The target is the regulator of nucleoside diphosphate kinase from Dongia, or possibly one domain of it. The binding site combines a loop running from Ser50 to Ile56 with neighbouring strands and loops, which we can locate in a moment.The target sequence is: MIRHDNQPPIVISEAEHARLSNLAEANRHLPGVADYLLTELERATIASDSELGRDIVTMNTELEYRDESTGATRRVTLVYPEAQDIAAWKISVLTPVGAALIGLAAGQSIAFEDRTGETRRLTVTRIFERGT

The binder is an antibody Fv, and it starts as: VH: EVQLVESGGGLVQPGGSLRLSCAASGFTIHMNYIHWVRQAPGKGLEWVARILVVAGVTRYADSVKGRFTISADTSKNTAYLQMNSLRAEDTAVYYCSRSLLKHSYVPDVWGQGTLVTVSS VL: DIQMTQSPSSLSASVGDRVTITCRASQDISDYLAWYQQKPGKAPKLLIYSASTLQSGVPSRFSGSRSGTDFTLTISSLQPEDFATYYCQQDYDYTTTFGQGTKVEIK

A model of the two together, with the target as the first chain:
Amino acid sequence: MIRHDNQPPIVISEAEHARLSNLAEANRHLPGVADYLLTELERATIASDSELGRDIVTMNTELEYRDESTGATRRVTLVYPEAQDIAAWKISVLTPVGAALIGLAAGQSIAFEDRTGETRRLTVTRIFERGT
Amino acid sequence: EVQLVESGGGLVQPGGSLRLSCAASGFTIHMNYIHWVRQAPGKGLEWVARILVVAGVTRYADSVKGRFTISADTSKNTAYLQMNSLRAEDTAVYYCSRSLLKHSYVPDVWGQGTLVTVSS
Amino acid sequence: DIQMTQSPSSLSASVGDRVTITCRASQDISDYLAWYQQKPGKAPKLLIYSASTLQSGVPSRFSGSRSGTDFTLTISSLQPEDFATYYCQQDYDYTTTFGQGTKVEIK
């Protein structure tokens, strides 16, 4: 997983920034994903937890994204690795898709290059309420 | 002290262009949504466009897609609405409004509006 | 698109009356509904957000409630400054939709 040069702005809460930084540091041996996430966290706009609304992808958030390269739309929940459950569409933030989506706003797109050198572009189409 | 002031309204011919400005004071626009909402004479409110400034994400009503562009300049603490290919039905008072990131699409601060008249 | 159907279109009332305005959403929108007051020649003013939360500085005679997809704005004792047009607004999705308005007039 390789960062594209023109990354969109992202917004991450202070608490999630700290926890995600620790998680990525502890997993620096993962091929490309941990370094990608650390770089994104370094450039992120940090907001207080009380400032964030429902229009930003946060941890434990159900969202819909579109892969623009395939046209496929997926509905997933972004989770910490210990809660990953592919059958329930719970994807870890330590996966290429998860690392790319964190901190995006609804309507925002992000690109990265996959292992084959192809550019992948993901668009967050909708963010759902966390369980009420 | 939190205030929005629209400017740039006026009389324009059909097919013409006009740029509205929305100058903010008492808060910074960076972590906020800025909206444009219009009201035709004697009619109700119609949402036109929105920007989440920090993310650069823009949204438009179907009636204005491809003709209007919302933008923001954080160094001037100002949002803009570029209106192209104007039509008679675009005649309205145009309000800018602000909503907090945490309240999403619910404006809590409104300007006093600027009149756009599209007439030959 | 989510449609917001507001009723009545207008009503006449006297000072001191209890006034009720309703707004119906075309689908479930949870509590993502706001109410605005607009006086002639003025910008709208936020009264209520999240269906029932009173905006700071708004008098307590205003209240909001929800039953399913039906939302109600209530003015418990109408005052002279409350004669205005009232709008509901859904904020469930990005396609922000207003009701058509309810004009509250002096009887």

Alongside the loop, the site takes in Pro9, Val11, Thr45 and Ala47, the stretch from Ala105 to Gln108, and the strand from Thr125 to Ile127. Binder residues are marked HC or LC for heavy or light chain, and unmarked residues are the target's. Numbering is sequential along each chain and follows no antibody scheme. Every structure and outcome here comes from computation, not experiment. Each variant is made from, and compared with, the best design so far, the incumbent.

What does HC Ala55Val do to the interaction, given that this CDR-H2 alanine hydrogen-bonds through its backbone to Gln108? It is predicted to tighten it, and the variant becomes the incumbent. The valine packs against Gln108, although the hydrogen bond goes and HC Val57 loses its own contact there. A little more nonpolar bulk probably fills the space better.

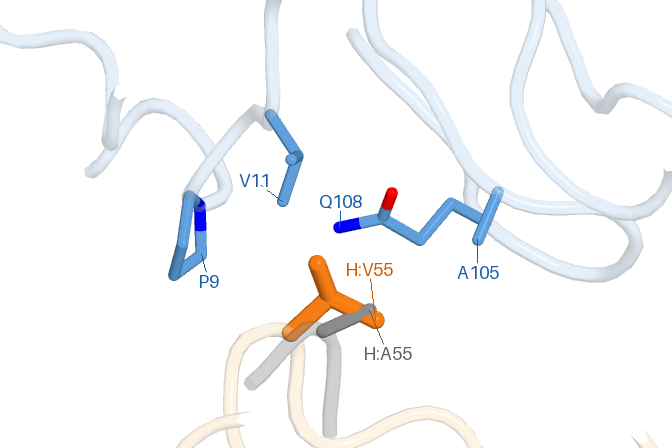
HC Ala55Val beside Pro9, Val11, Ala105 and Gln108, with the old side chain gray, the new one orange and the target's residues blue. The close-ups each come from a single predicted structure, whose polar contacts are dashed; the discussion ignores those that don't recur across predictions.

HC Val55 now rests on Gln108, while LC Tyr32, in CDR-L1, packs on Arg54 and Glu129 and hydrogen-bonds to the latter. Does HC Val55Tyr/LC Tyr32Ala compromise binding? Yes, predicted binding falls sharply. The new tyrosine reaches widely, including to the backbones of Val11 and Gly103, but the alanine holds nothing steadily and HC Val54 leaves Thr45. Crowding by one mutation or lost packing from the other could be responsible.

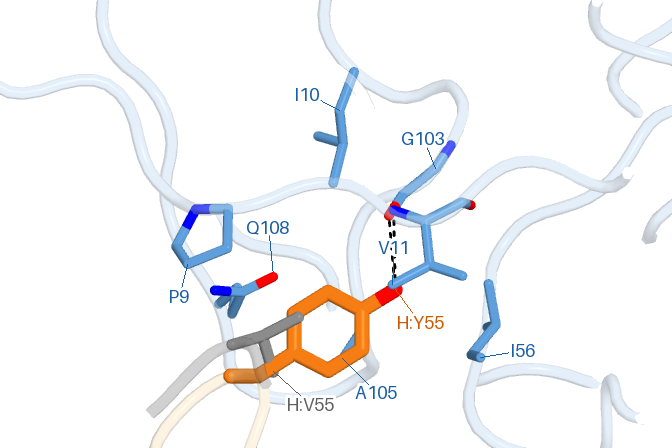
HC Val55Tyr among Pro9, Val11, Ile56, Gly103, Ala105 and Gln108.

In CDR-H3, HC Lys102 packs on Glu51 and pairs with it backbone to backbone, and HC Ser104 only grazes Arg54 and Asp55. How would a version with HC Lys102Arg/Ser104Asp compare? Its predicted affinity is higher, and both mutations are kept. The arginine preserves the lysine's contacts, while the aspartate forms a salt bridge with Arg54 and hydrogen-bonds to its backbone. Elsewhere, HC Arg59 gains a bond to the Ala106 backbone and HC Leu101 a backbone bond with Gly53, though LC Tyr32 lets go of Glu129. The new charge pair is the likeliest explanation, but it is not tested alone.

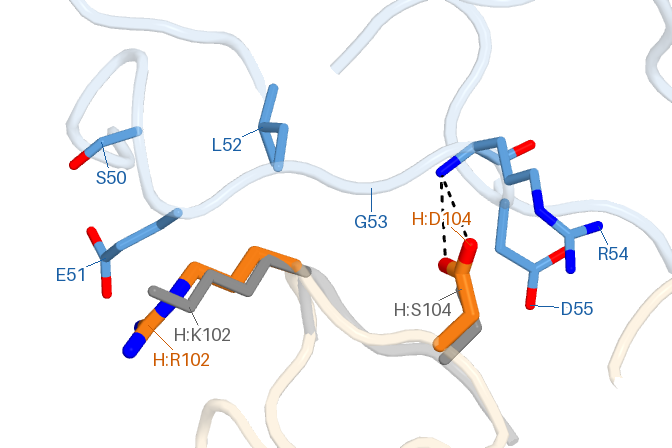
HC Lys102Arg/Ser104Asp along the target loop from Ser50 to Asp55.

LC Tyr94, in CDR-L3, packs on Ala106 and Arg126 and hydrogen-bonds to the backbone of Ile127. Is the LC Tyr94Phe variant a stronger binder than the incumbent? No, it is predicted to be weaker. Phenylalanine lacks only the hydroxyl, yet keeps no steady contact, suggesting that the hydrogen bond holds the ring in place.

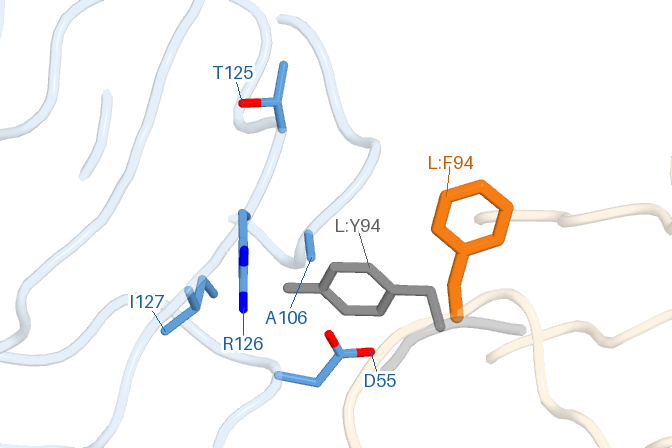
LC Tyr94Phe near Ala106, Arg126 and Ile127.

Is the binder improved by LC Tyr94Trp, which puts a larger ring where the tyrosine meets Ala106, Arg126 and Ile127? It appears not, as modelled binding worsens. Tryptophan retains only the Ala106 contact, and HC Arg59 loses its bond to that residue. The indole can donate a hydrogen bond, but presumably not from the position Ile127 requires.

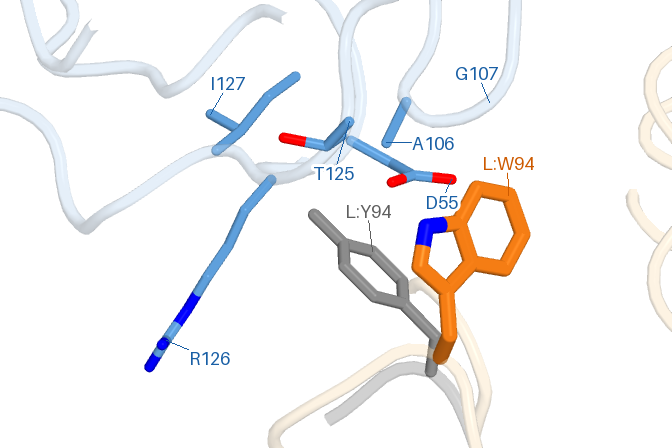
LC Tyr94Trp near Ala106, Gly107, Arg126 and Ile127.

HC Tyr105, in CDR-H3, packs on and hydrogen-bonds to Asp55, and LC Tyr94 still spans Ala106, Arg126 and Ile127. What does HC Tyr105Phe/LC Tyr94Glu do to the interaction? It loosens it in the model. The phenylalanine keeps the packing without the hydrogen bond, and the glutamate finds no lasting partner, even with Arg126 nearby. Either lost hydroxyl may contribute.

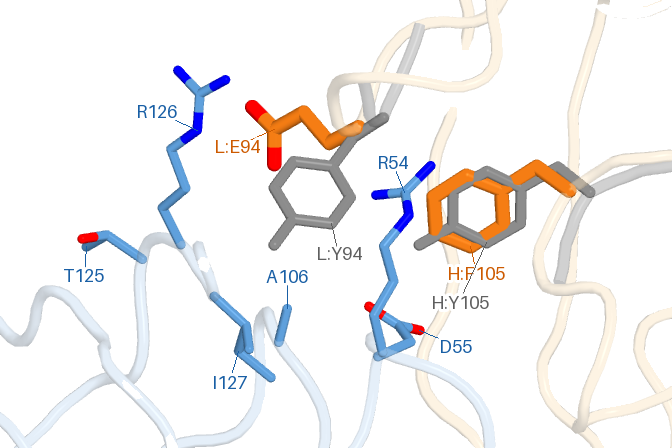
LC Tyr94Glu and HC Tyr105Phe with Arg54, Asp55, Ala106, Arg126 and Ile127.

Does HC Val54Ala, at a CDR-H2 residue lying against Val11 and Thr45, compromise binding? Yes, and by a large predicted margin. Alanine loses both contacts and merely brushes Pro9. The valine's branched side chain seems to be needed to cover this small nonpolar patch.

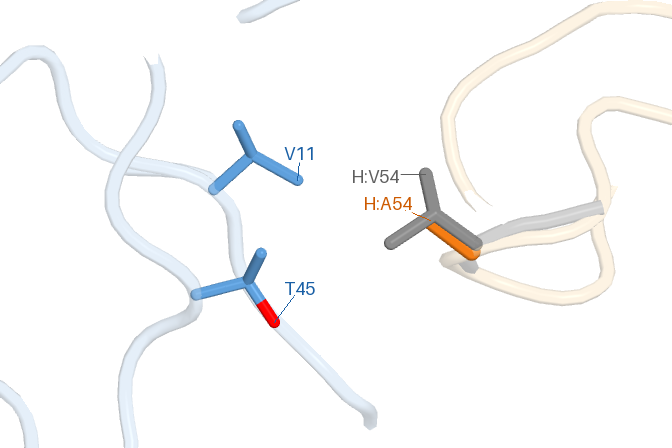
HC Val54Ala facing Val11 and Thr45.

HC Leu52, in CDR-H2, scarcely reaches Ile56 and Ala105, and LC Tyr92, in CDR-L3, hydrogen-bonds through its backbone to Arg54. What affinity would you expect from HC Leu52Met/LC Tyr92Asn? The computed affinity is higher, and this pair joins the incumbent. Methionine packs on Ile56, plausibly because its flexible chain reaches further. The asparagine hardly meets Arg54, however, and packing is lost between HC Val57 and Gly107 and between HC Leu101 and Leu52. The contacts explain the gain only in part, and neither mutation can claim it alone.

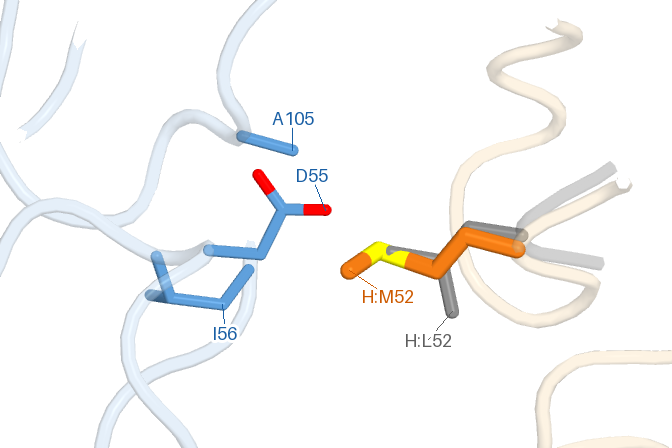
HC Leu52Met beside Asp55, Ile56 and Ala105.

HC Leu101 shares a backbone hydrogen bond with Gly53, and LC Tyr94 retains its hold on Ala106, Arg126 and Ile127. Is HC Leu101Ile/LC Tyr94Met a stronger binder? No, it is predicted to be much weaker. Isoleucine loses the Gly53 bond, perhaps because branching next to the backbone shifts the loop. Methionine keeps only Ala106, and HC Arg59 again loses its bond, so the damage may come from both chains.

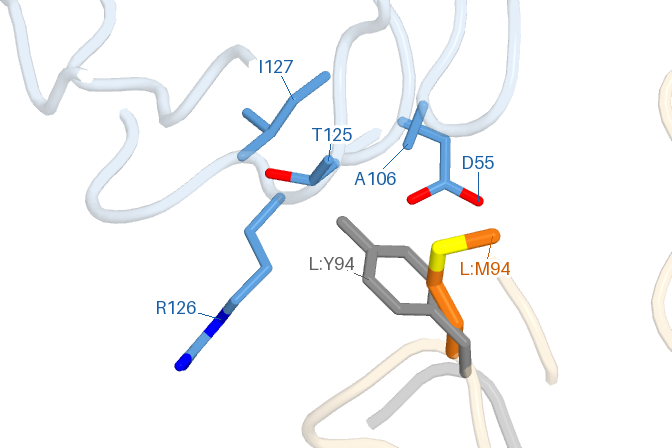
LC Tyr94Met near Ala106, Arg126 and Ile127.

Is the binder improved by LC Tyr32Val/Tyr94Phe, which replaces both the ring lying on Arg54 and the one bonded to Ile127? Apparently not, since predicted binding drops steeply. Both new residues only skim the target. LC Tyr94Phe alone cost less, albeit in an earlier incumbent, which hints that the ring against Arg54 matters too.

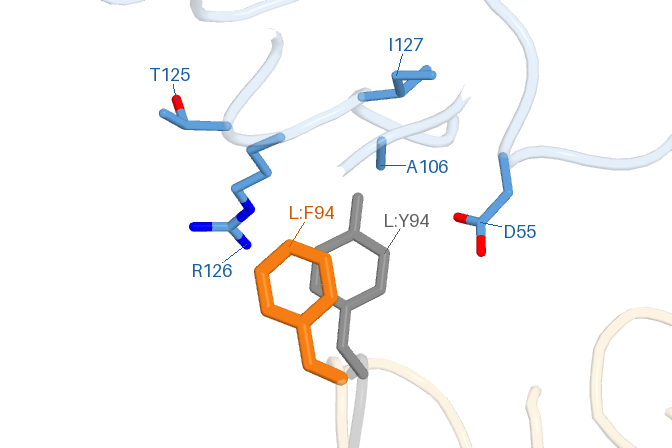
LC Tyr94Phe near Ala106, Thr125, Arg126 and Ile127.

With HC Met52 packed on Ile56 and LC Tyr32 on Arg54, what does HC Met52Trp/LC Tyr32Glu do to the interaction? It is predicted to loosen it greatly. The model cannot place the binder reliably, so there are no new contacts to interpret. Tryptophan may be too bulky beside Ile56, and glutamate may be a poor substitute for a ring, but both ideas are guesses.

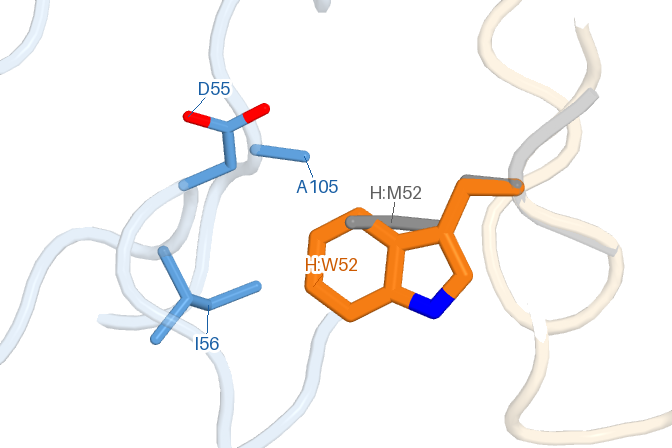
HC Met52Trp with Asp55, Ile56 and Ala105.

LC Asn92 sits at the fringe of Arg54, and LC Tyr94 lies on Ala106 and Arg126 while bonding to Ile127. Does LC Asn92Phe/Tyr94Arg compromise binding? Yes, in the model it does. Phenylalanine restores a backbone hydrogen bond to Arg54, but the arginine keeps only Ala106, and HC Arg59 loses its bond there. Losing the tyrosine is a likely cause, and a positive charge near Arg126 may add to it.

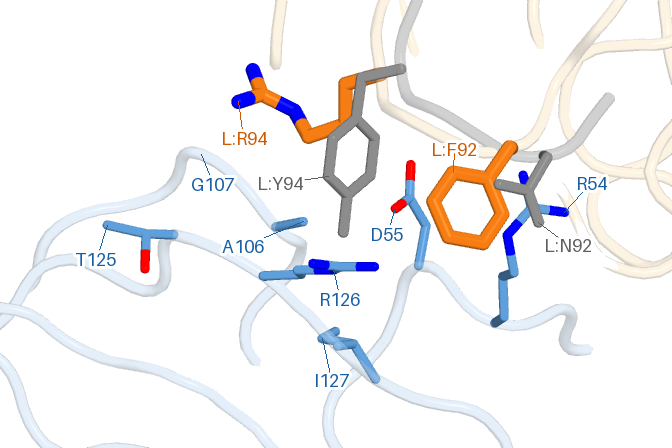
LC Tyr94Arg/Asn92Phe with Arg54, Ala106, Arg126 and Ile127.

Suppose we change the methionine on Ile56 and the tyrosine bonded to Asp55, giving HC Met52Arg/Tyr105Leu. How would its affinity compare? It is predicted to be far lower, and again no trustworthy arrangement of the complex emerges. A charge against nonpolar Ile56 and a missing hydroxyl at Asp55 are both plausible causes, which this variant cannot separate.

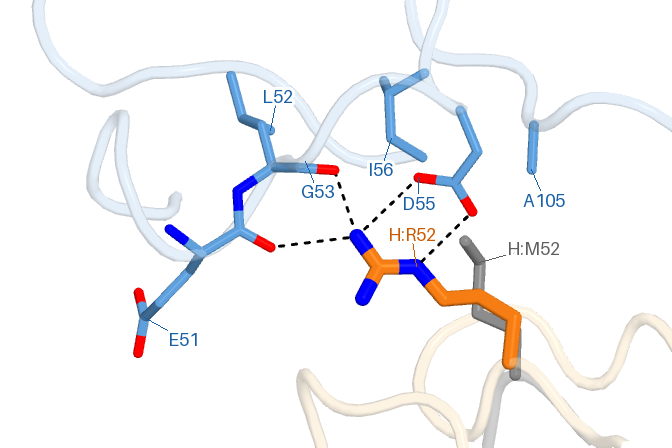
HC Met52Arg with Glu51, Asp55, Ile56 and Ala105.

LC Asp91, in CDR-L3, holds Arg54 by a salt bridge and a backbone hydrogen bond, while LC Asn92 makes only glancing contact with it. Is LC Asp91Lys/Asn92Leu a stronger binder? No, its modelled binding is much weaker. Both new residues bond to Arg54 through their backbones, but the salt bridge is gone. HC Arg59 and LC Tyr94 also slip from Ala106, and HC Leu101 from Gly53. Reversing the charge beside Arg54 probably unsettles the wider interface, though the leucine may contribute.

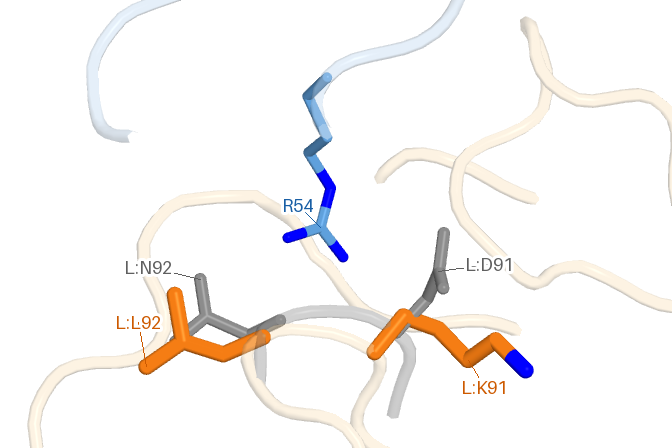
LC Asp91Lys/Asn92Leu around Arg54.

HC Tyr33, in CDR-H1, packs on and hydrogen-bonds to Asp55, and HC Leu101 pairs with the Gly53 backbone. Is the binder improved by HC Tyr33Gly/Leu101Pro? It appears not, with a large predicted loss. Glycine makes no steady contact. Proline, which has no backbone NH, packs on Glu51 and Gly53 without the hydrogen bond. HC Arg102 loses its backbone bond to Glu51 and HC Met52 leaves Ile56, and the contacts gained by HC Met31 and HC Val55 do not seem to compensate.

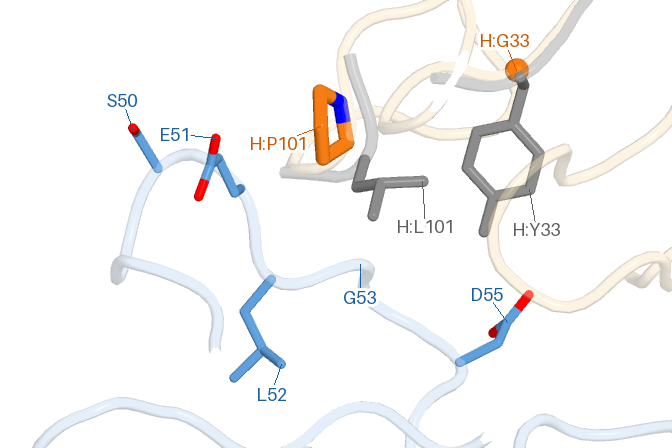
HC Leu101Pro/Tyr33Gly beside Glu51, Gly53 and Asp55.

What does HC Val54Ser do to the interaction, where the valine covers Val11 and Thr45? The prediction is that it loosens it. Serine only brushes Pro9 and Val11. Like alanine, it is probably too small to fill the patch.

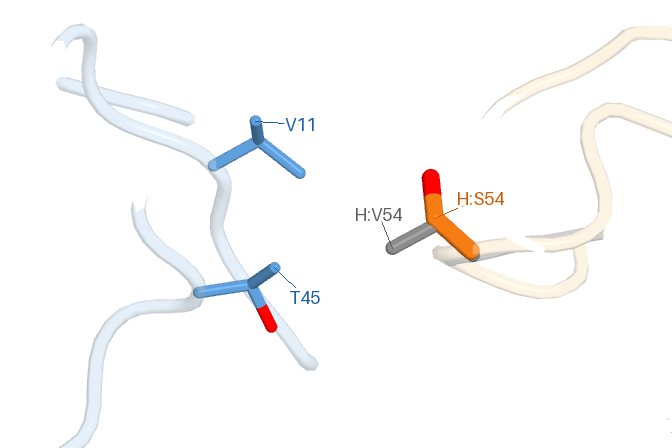
HC Val54Ser facing Val11 and Thr45.

HC Val55 now packs on Pro9 and Gln108. Does HC Val55Ile compromise binding? Yes, predicted binding weakens. Isoleucine keeps both contacts and adds Ile10, Val11, Ile56 and Ala105, so the contacts alone do not explain the result. The space may simply be tight: valine improves on alanine, while neither variant with a larger residue improves on valine.

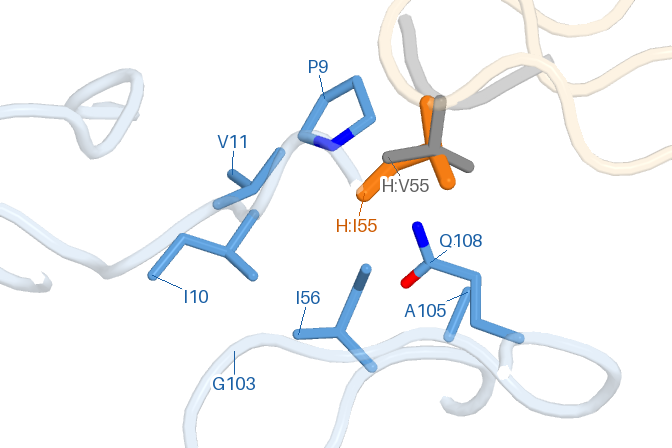
HC Val55Ile among Pro9, Ile10, Val11, Ile56, Ala105 and Gln108.

The best design overall therefore carries HC Leu52Met/Ala55Val/Lys102Arg/Ser104Asp and LC Tyr92Asn. It is predicted to bind far better than the start, with a confidently modelled interface.

Its sequence is: VH: EVQLVESGGGLVQPGGSLRLSCAASGFTIHMNYIHWVRQAPGKGLEWVARIMVVVGVTRYADSVKGRFTISADTSKNTAYLQMNSLRAEDTAVYYCSRSLLRHDYVPDVWGQGTLVTVSS VL: DIQMTQSPSSLSASVGDRVTITCRASQDISDYLAWYQQKPGKAPKLLIYSASTLQSGVPSRFSGSRSGTDFTLTISSLQPEDFATYYCQQDNDYTTTFGQGTKVEIK

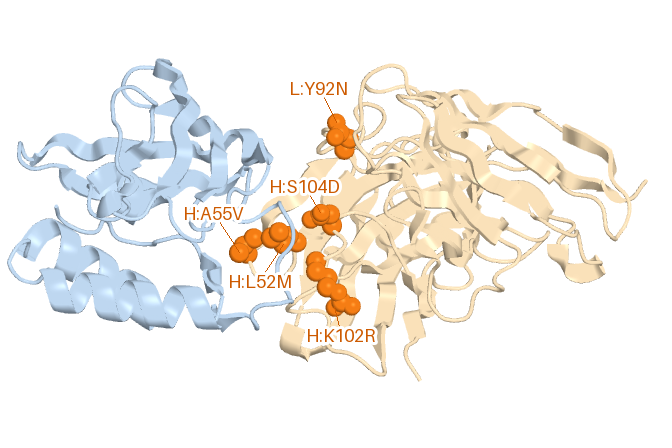
The final complex, with the target pale blue, the binder pale orange and the side chains that differ from the start shown as orange spheres.

So what does this target want? Around Arg54, the predictions favor acidic side chains at HC 104 and LC 91, with a tyrosine ring at LC 32. They favor tyrosines at HC 33 and HC 105 for Asp55, and backbone pairing from HC Leu101 and HC Arg102 to Gly53 and Glu51. These preferences rest on combined mutations, as does methionine at HC 52 against Ile56.

Single mutations give firmer support to tyrosine at LC 94, whose hydroxyl can reach the Ile127 backbone, and to valines at HC 54, against Val11 and Thr45, and HC 55, against Pro9 and Gln108. The predictions argue against replacing that tyrosine, shrinking HC 54 or enlarging HC 55 beyond valine. More tentatively, they argue against bulk or charge at HC 52, positive charge at LC 91 and disturbing the CDR-H3 backbone.